# Mutations in a nanobody modelled against a Cytophagales DUF1330 protein

A helix-borne glutamate stood out on the target, a DUF1330 domain-containing protein from Cytophagales, because both CDR1 and CDR3 of the starting nanobody lay against it. All structures and outcomes described here were computed, and none was measured experimentally.

Target sequence: MPPTQVYYTLLVYIREGQESIYQDYENKVLPLLPKYKGKLELRLKNSITSPNHPDEIHVVSFPTIADFEAYRNDPKRLSLARLFEASVAKAVLIQGIKVDSESSG

Starting nanobody: QVQLQESGGGLVQAGGSLRLSCAASGSGFIVLLSGWYRQAPGKEREFVATINGFGGIRYADSVKGRFTISRDNAKNTVYLQMNSLKPEDTAVYYCAVFVEWQGGVIEWEWYWGQGTQVTVSS

Predicted complex (target, then binder):
Amino acid sequence: MPPTQVYYTLLVYIREGQESIYQDYENKVLPLLPKYKGKLELRLKNSITSPNHPDEIHVVSFPTIADFEAYRNDPKRLSLARLFEASVAKAVLIQGIKVDSESSG
Amino acid sequence: QVQLQESGGGLVQAGGSLRLSCAASGSGFIVLLSGWYRQAPGKEREFVATINGFGGIRYADSVKGRFTISRDNAKNTVYLQMNSLKPEDTAVYYCAVFVEWQGGVIEWEWYWGQGTQVTVSS
């Protein structure tokens, strides 16, 4: 089974006034990544608040889509869904693969 | 686009009952959480009840034992049965849903109804 590492980019638009609840959510769910061989590749916070742009961007990776699905269905993570629902106005999850521009061939 | 159609509000005497409905229309999404919130004049909007996709239910303490939330998944409709109504239940009641958009990209978003007035007279 050839391992093509998969990447998931999450764009998060945080509800006004709910930053601390969102950070509480993240602090509890991101540590679950290694259990499913996941890795936090990048975590960015928008330097300028704008309703048209995400407030935070996360990039995580997994060896397989199945590993990501297992993380997504983790009972602890699911038990924290209320924090996500309370703090997020909108979020977008994009699946992709890494493009290595240095080895262009 | 999710459109929410609320119905069932009105004027009722204390001790009476009302049943609110909220139908979600549109395609390409699943409803993860449905709920009811209310806002009385001069007050902030407050939580009333929610029901998630697994049947998990939460109520505000002020309505426990009197209100029952339920849903019909086939109709994408959530209901709030309000019994033993009190004047302090008077408010505009808002339906809200948290949805997951299905497709090549997964999106999560809250949608809100326009509200339905509930007035409980003594």

Numbering is sequential along each chain, with no antibody scheme applied. That glutamate, target Glu85, touched binder Leu33, Phe98 and Trp110. Binder residues 106 to 110 ran along the target strand from Ala89 to Leu93, held by backbone hydrogen bonds. Binder Glu100 formed a salt bridge with target Arg72, and binder Arg58 sat close to the like-charged target Arg82. All mutations were in the binder, and each variant was compared with the baseline, the best design up to that point.

## L33F and E100L

L33F with E100L was predicted to weaken affinity greatly. Leu33 in CDR1 had rested on target Glu85, and Glu100 in CDR3 had paired with target Arg72. The variant could not be placed reliably on the target. Leucine cannot keep that salt bridge and phenylalanine adds bulk, so either mutation may have been responsible.

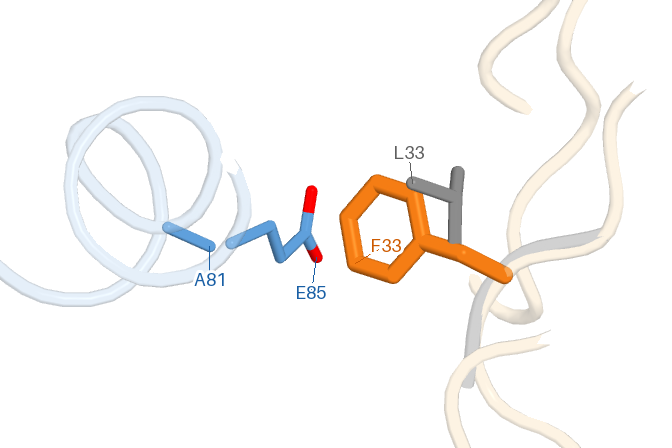
L33F near target Ala81 and Glu85, overlaid on the earlier pose, with the old side chain gray, the new one orange and target residues blue. Here and below, any dashes link polar atoms that lie close in one sampled model; some don't hold up in repeat predictions, and the text doesn't count them.

## R58A and F98Y

The pair R58A and F98Y tended to worsen modelled binding, by a wide margin. Alanine removed the CDR2 charge beside target Arg82, along with most of the side chain that lay against it. Tyrosine added a hydroxyl to the CDR3 ring contacting target Phe84 and Glu85. No dependable pose emerged, so any relief of repulsion was evidently outweighed.

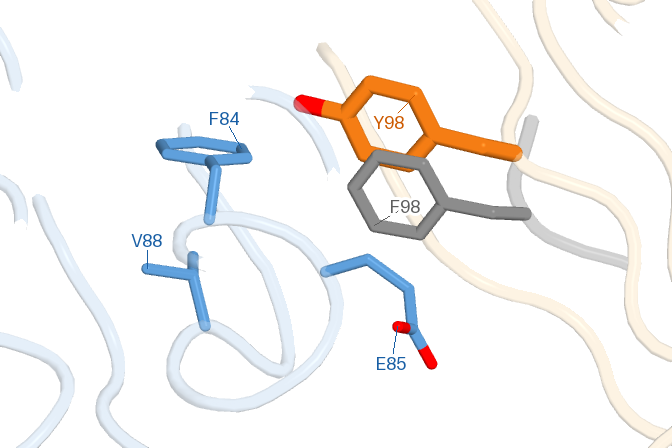
F98Y beside target Phe84, Glu85 and Val88.

## E100R and I106P

E100R with I106P was flagged for a large predicted affinity loss. Arginine replaced the acidic partner of target Arg72 with a like charge. Proline, which lacks a backbone NH, replaced the isoleucine whose backbone paired with target Leu93. Both were plausible liabilities, but the binding mode was too uncertain to separate them.

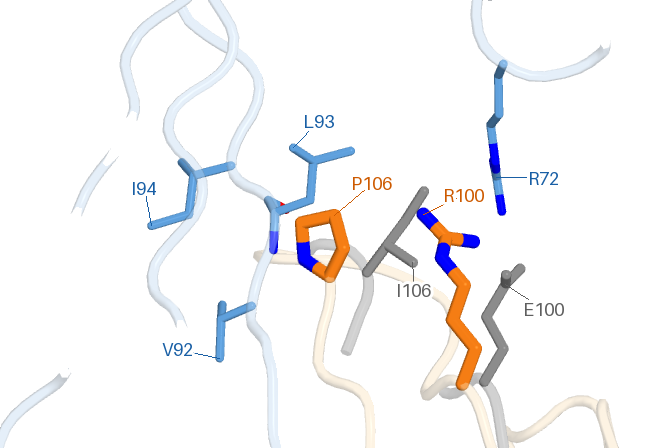
I106P and E100R, overlaid on the earlier pose, with target Arg72, Val92, Leu93 and Ile94.

## W101R and V105A

In the calculations, W101R with V105A strengthened binding, and this variant became the baseline. Neither tryptophan nor arginine at CDR3 position 101 made a lasting target contact. Alanine at 105, like valine before it, only grazed target Val92, Leu93 and Ile94. The contacts did not explain the gain.

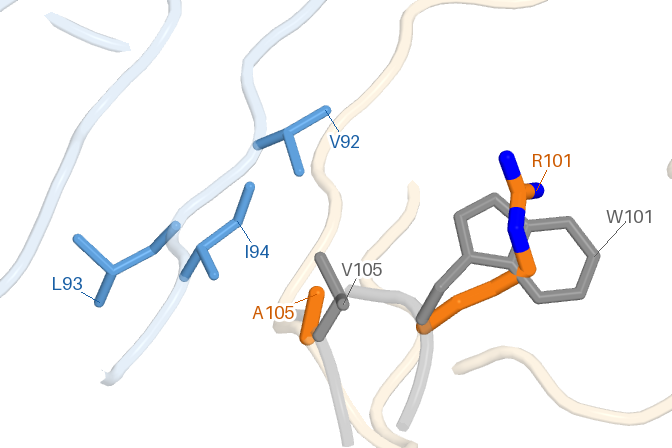
V105A and W101R, with target Val92, Leu93 and Ile94.

## A105Y, E107A and W108Y

The predicted binding call for A105Y, E107A and W108Y was a large loss. In CDR3, Tyr105 settled against target Val92, while Ala107 gave up most of its contact there. Tyr108 kept the backbone bond to target Ala91 and hydrogen-bonded to Arg72, but lost the tryptophan's contact with Leu93. Binder Phe54 also reached target Leu78. The new contacts apparently did not offset thinner packing along the strand.

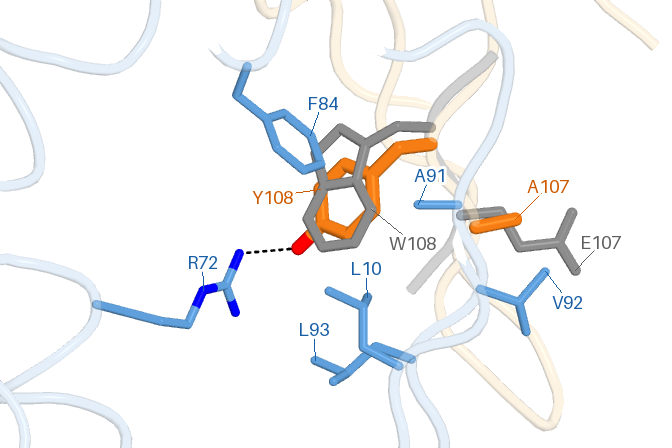
W108Y and E107A among target Arg72, Phe84, Ala91, Val92 and Leu93.

## R58W and I106L

R58W with I106L weakened predicted affinity. Trp58 still lay against target Arg82, now without the charge repulsion, and Leu106 kept both the backbone bond and the packing with target Leu93. The contacts offered no clear cause, although β-branched isoleucine generally suits an extended backbone better than leucine.

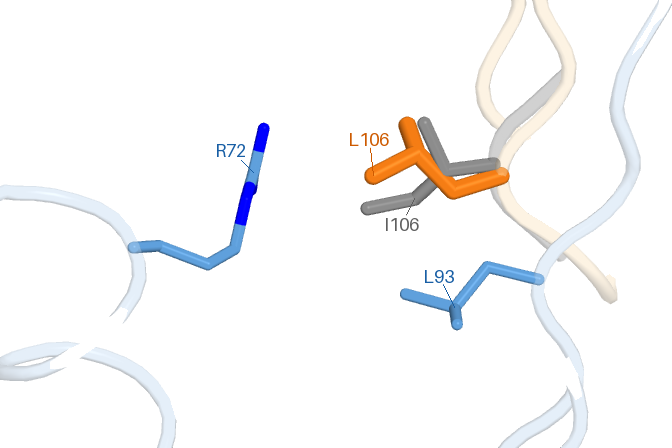
I106L with target Arg72 and Leu93.

## L33R and E107I

The pair L33R and E107I tended to improve modelled binding and was carried forward. Arg33 kept the leucine's packing on target Glu85 and added a salt bridge to it. Ile107 retained the contact with target Val92 and extended it to Lys90, whose long aliphatic stem suits a nonpolar neighbour. Either or both could have produced the gain.

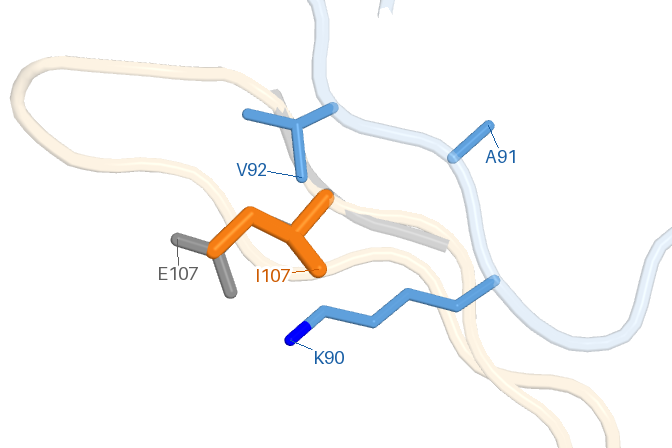
E107I beside target Lys90, Ala91 and Val92.

## F98I and A105L

F98I with A105L was flagged for a steep drop in predicted affinity. Isoleucine removed the aromatic ring lying on target Phe84 and Glu85, while leucine enlarged a residue at the fringe of the interface. The complex had no trustworthy pose. Loss of the ring was a plausible cause but was not tested alone.

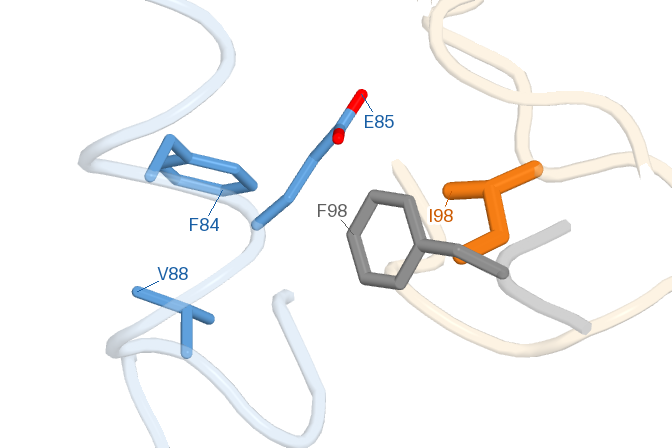
F98I beside target Phe84, Glu85 and Val88.

## A105L, W108I and E109M

In the calculations, A105L, W108I and E109M together weakened binding severely. Leu105 gained packing on target Val92 and Ile94. Met109 still touched target Lys90 but lacked the glutamate's complementary charge. Ile108 kept its backbone bond to target Ala91 yet lost the side-chain contacts with Phe84, Ala91 and Leu93, suggesting that strand pairing needed the support of a broad side chain.

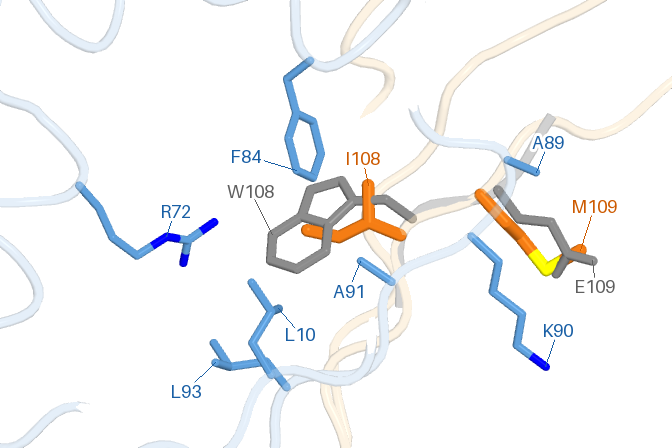
W108I and E109M with target Phe84, Lys90, Ala91 and Leu93.

## L32D, I107F and E109D

The predicted call for L32D, I107F and E109D was a heavy loss of binding. Asp32 put a negative charge where CDR1 had brushed target Glu85. Phe107 was bulkier than the isoleucine on target Lys90 and Val92, and Asp109 shortened the reach toward Lys90. With no credible pose, repulsion, crowding and lost reach all remained possible explanations.

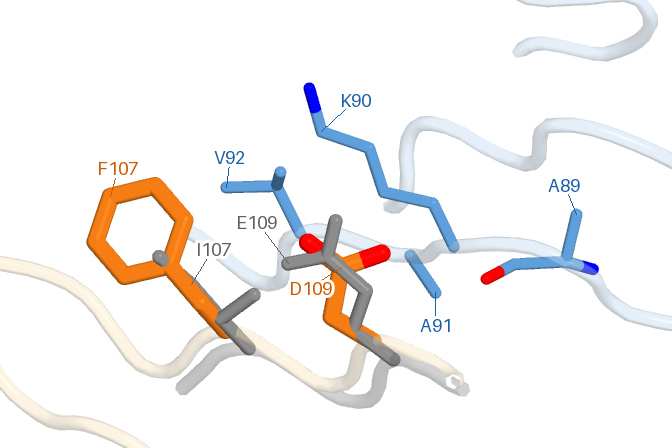
I107F and E109D along target Ala89, Lys90, Ala91 and Val92.

## A105P and E109Q

A105P with E109Q left predicted affinity about as it was, and the baseline was retained. Pro105 made firmer contact with target Val92, and Gln109 lay on target Lys90 as glutamate had. Unless opposing effects cancelled, the negative charge at position 109 was dispensable.

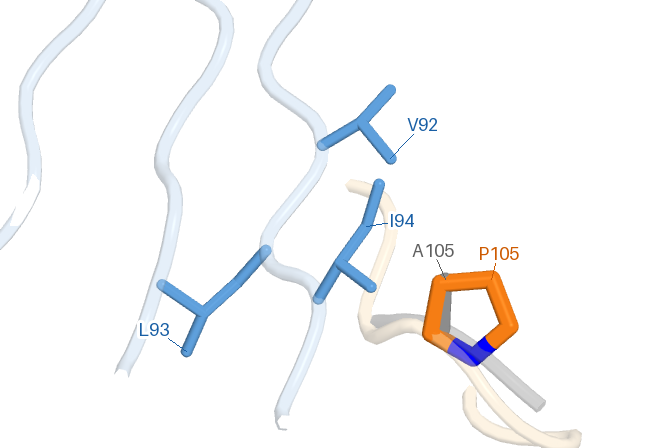
A105P near target Val92, Leu93 and Ile94.

## I106L and I107G

The pair I106L and I107G tended to worsen modelled binding. Leu106 again preserved the interactions with target Leu93. Gly107 lost the packing on target Lys90 and Val92, only skimming Ala91 and Val92, while binder Trp110 picked up a contact with target Arg15. Glycine probably cost both buried surface and rigidity, though I106L may have contributed.

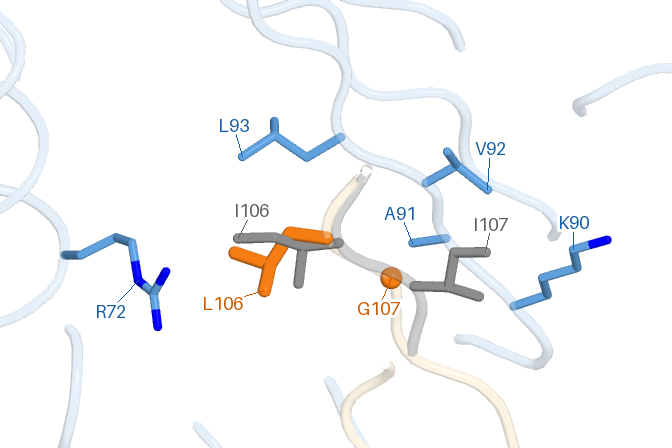
I106L and I107G along target Lys90, Ala91, Val92 and Leu93.

## R33M, F98L and I107L

R33M, F98L and I107L were flagged for a large predicted affinity loss. Methionine could not form the salt bridge to target Glu85, Leu98 offered no ring to Phe84, and Leu107 altered the branching over Lys90 and Val92. No reliable binding mode was found, leaving their separate effects unresolved.

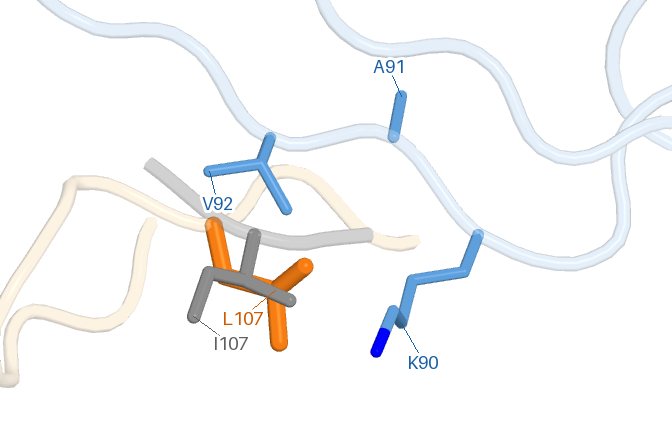
I107L beside target Lys90, Ala91 and Val92.

## I30R, R58E and F98W

In the calculations, I30R, R58E and F98W strengthened binding, and all were adopted into the baseline. CDR1 position 30 had no persistent target contact before or after. Arg58 had by then lost steady contact with the target, whereas Glu58 formed a salt bridge with target Arg82. The larger ring of Trp98 kept target Phe84 and Glu85 and also reached Val88, although binder Trp108 lost its contact with Phe84. Charge pairing and wider coverage were both plausible sources of the gain.

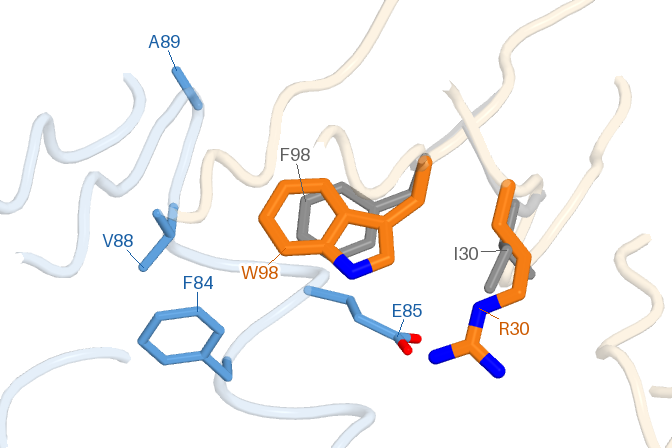
F98W and I30R, with target Phe84, Glu85, Val88 and Ala89.

## E58P and I106P

The predicted binding call for E58P with I106P was a large loss. Pro58 touched target Arg82 but could not form the salt bridge. Pro106 kept its packing and a backbone bond with target Leu93, presumably through its carbonyl. Binder Trp110 lost a hydrogen bond to the backbone of target Val88. Beyond the missing charge pair, the prolines may have strained the loops.

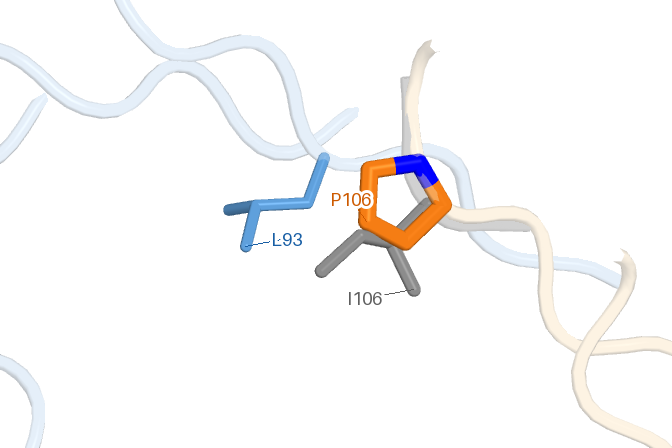
I106P beside target Leu93.

## W98N and W110Y

W98N with W110Y greatly weakened predicted affinity. Asn98 hydrogen-bonded to target Glu85 but no longer covered Phe84 or Val88. Tyr110 stayed paired with target Ala89 and packed on Phe84, Glu85, Val88 and Ala89, yet traded hydrogen bonds to the Glu85 and Val88 backbone for one with Arg15.

Elsewhere, binder Tyr37 and Phe47 met target Arg82, and binder Trp108 met Arg72, while binder Arg33 and Glu109 lost their packing on target Glu85 and Lys90, respectively. This pattern suggested a shifted interface that fitted less well despite its new contacts.

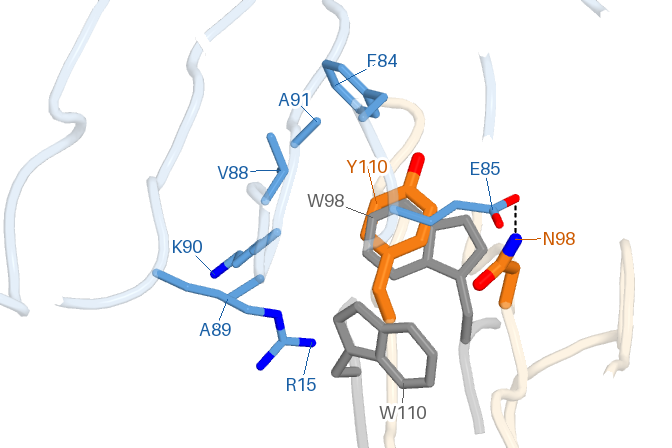
W110Y and W98N among target Arg15, Phe84, Glu85, Val88 and Ala89.

## G53L and G56D

The pair G53L and G56D tended to leave modelled binding alone and was not adopted. Neither CDR2 position engaged the target consistently before or after mutation, which probably explained the tolerance.

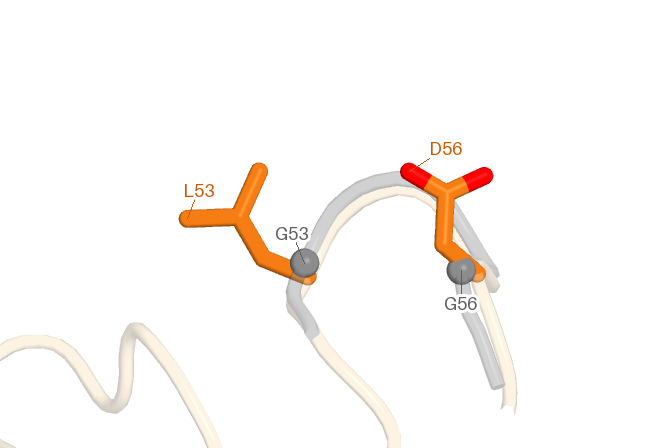
G53L and G56D, with no target residue close enough to be drawn.

## The final design and the target's preferences

The best design overall carried I30R, L33R, R58E, F98W, W101R, V105A and E107I. It was predicted to bind far better than the starting nanobody, with a confidently modelled interface.

Final nanobody: QVQLQESGGGLVQAGGSLRLSCAASGSGFRVLRSGWYRQAPGKEREFVATINGFGGIEYADSVKGRFTISRDNAKNTVYLQMNSLKPEDTAVYYCAVWVERQGGAIIWEWYWGQGTQVTVSS

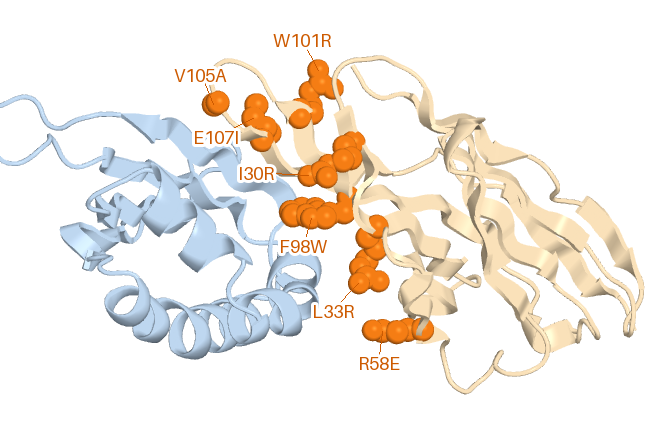
The final complex, with the target pale blue, the binder pale orange and side chains that differ from the start as orange spheres.

The predictions favored a CDR3 paired with the target strand through backbone bonds from binder Ile106, Trp108 and Trp110 to target Leu93, Ala91 and Ala89. The favored side chains were β-branched and nonpolar at binder positions 106 and 107, covering target Leu93, Val92 and Lys90. Tryptophan was favored at 108, over Ala91 and Leu93, and at 110, where it hydrogen-bonded to the Glu85 and Val88 backbone. Position 109, against target Lys90, appeared to accept glutamate or glutamine.

On the adjacent helix, the predictions favored tryptophan at binder position 98, spanning target Phe84, Glu85 and Val88. They also favored complementary charges, with binder Arg33 opposite target Glu85 and binder Glu58 opposite target Arg82.

Predicted binding fell in variants with a non-aromatic residue or tyrosine at 98, a smaller side chain at 108 or 110, leucine or proline at 106, or glycine, alanine, leucine or phenylalanine at 107. It also fell when Glu100 was replaced, although that residue's salt bridge to target Arg72 was not among the final contacts. Because every variant combined mutations, these preferences remain inferences about individual positions.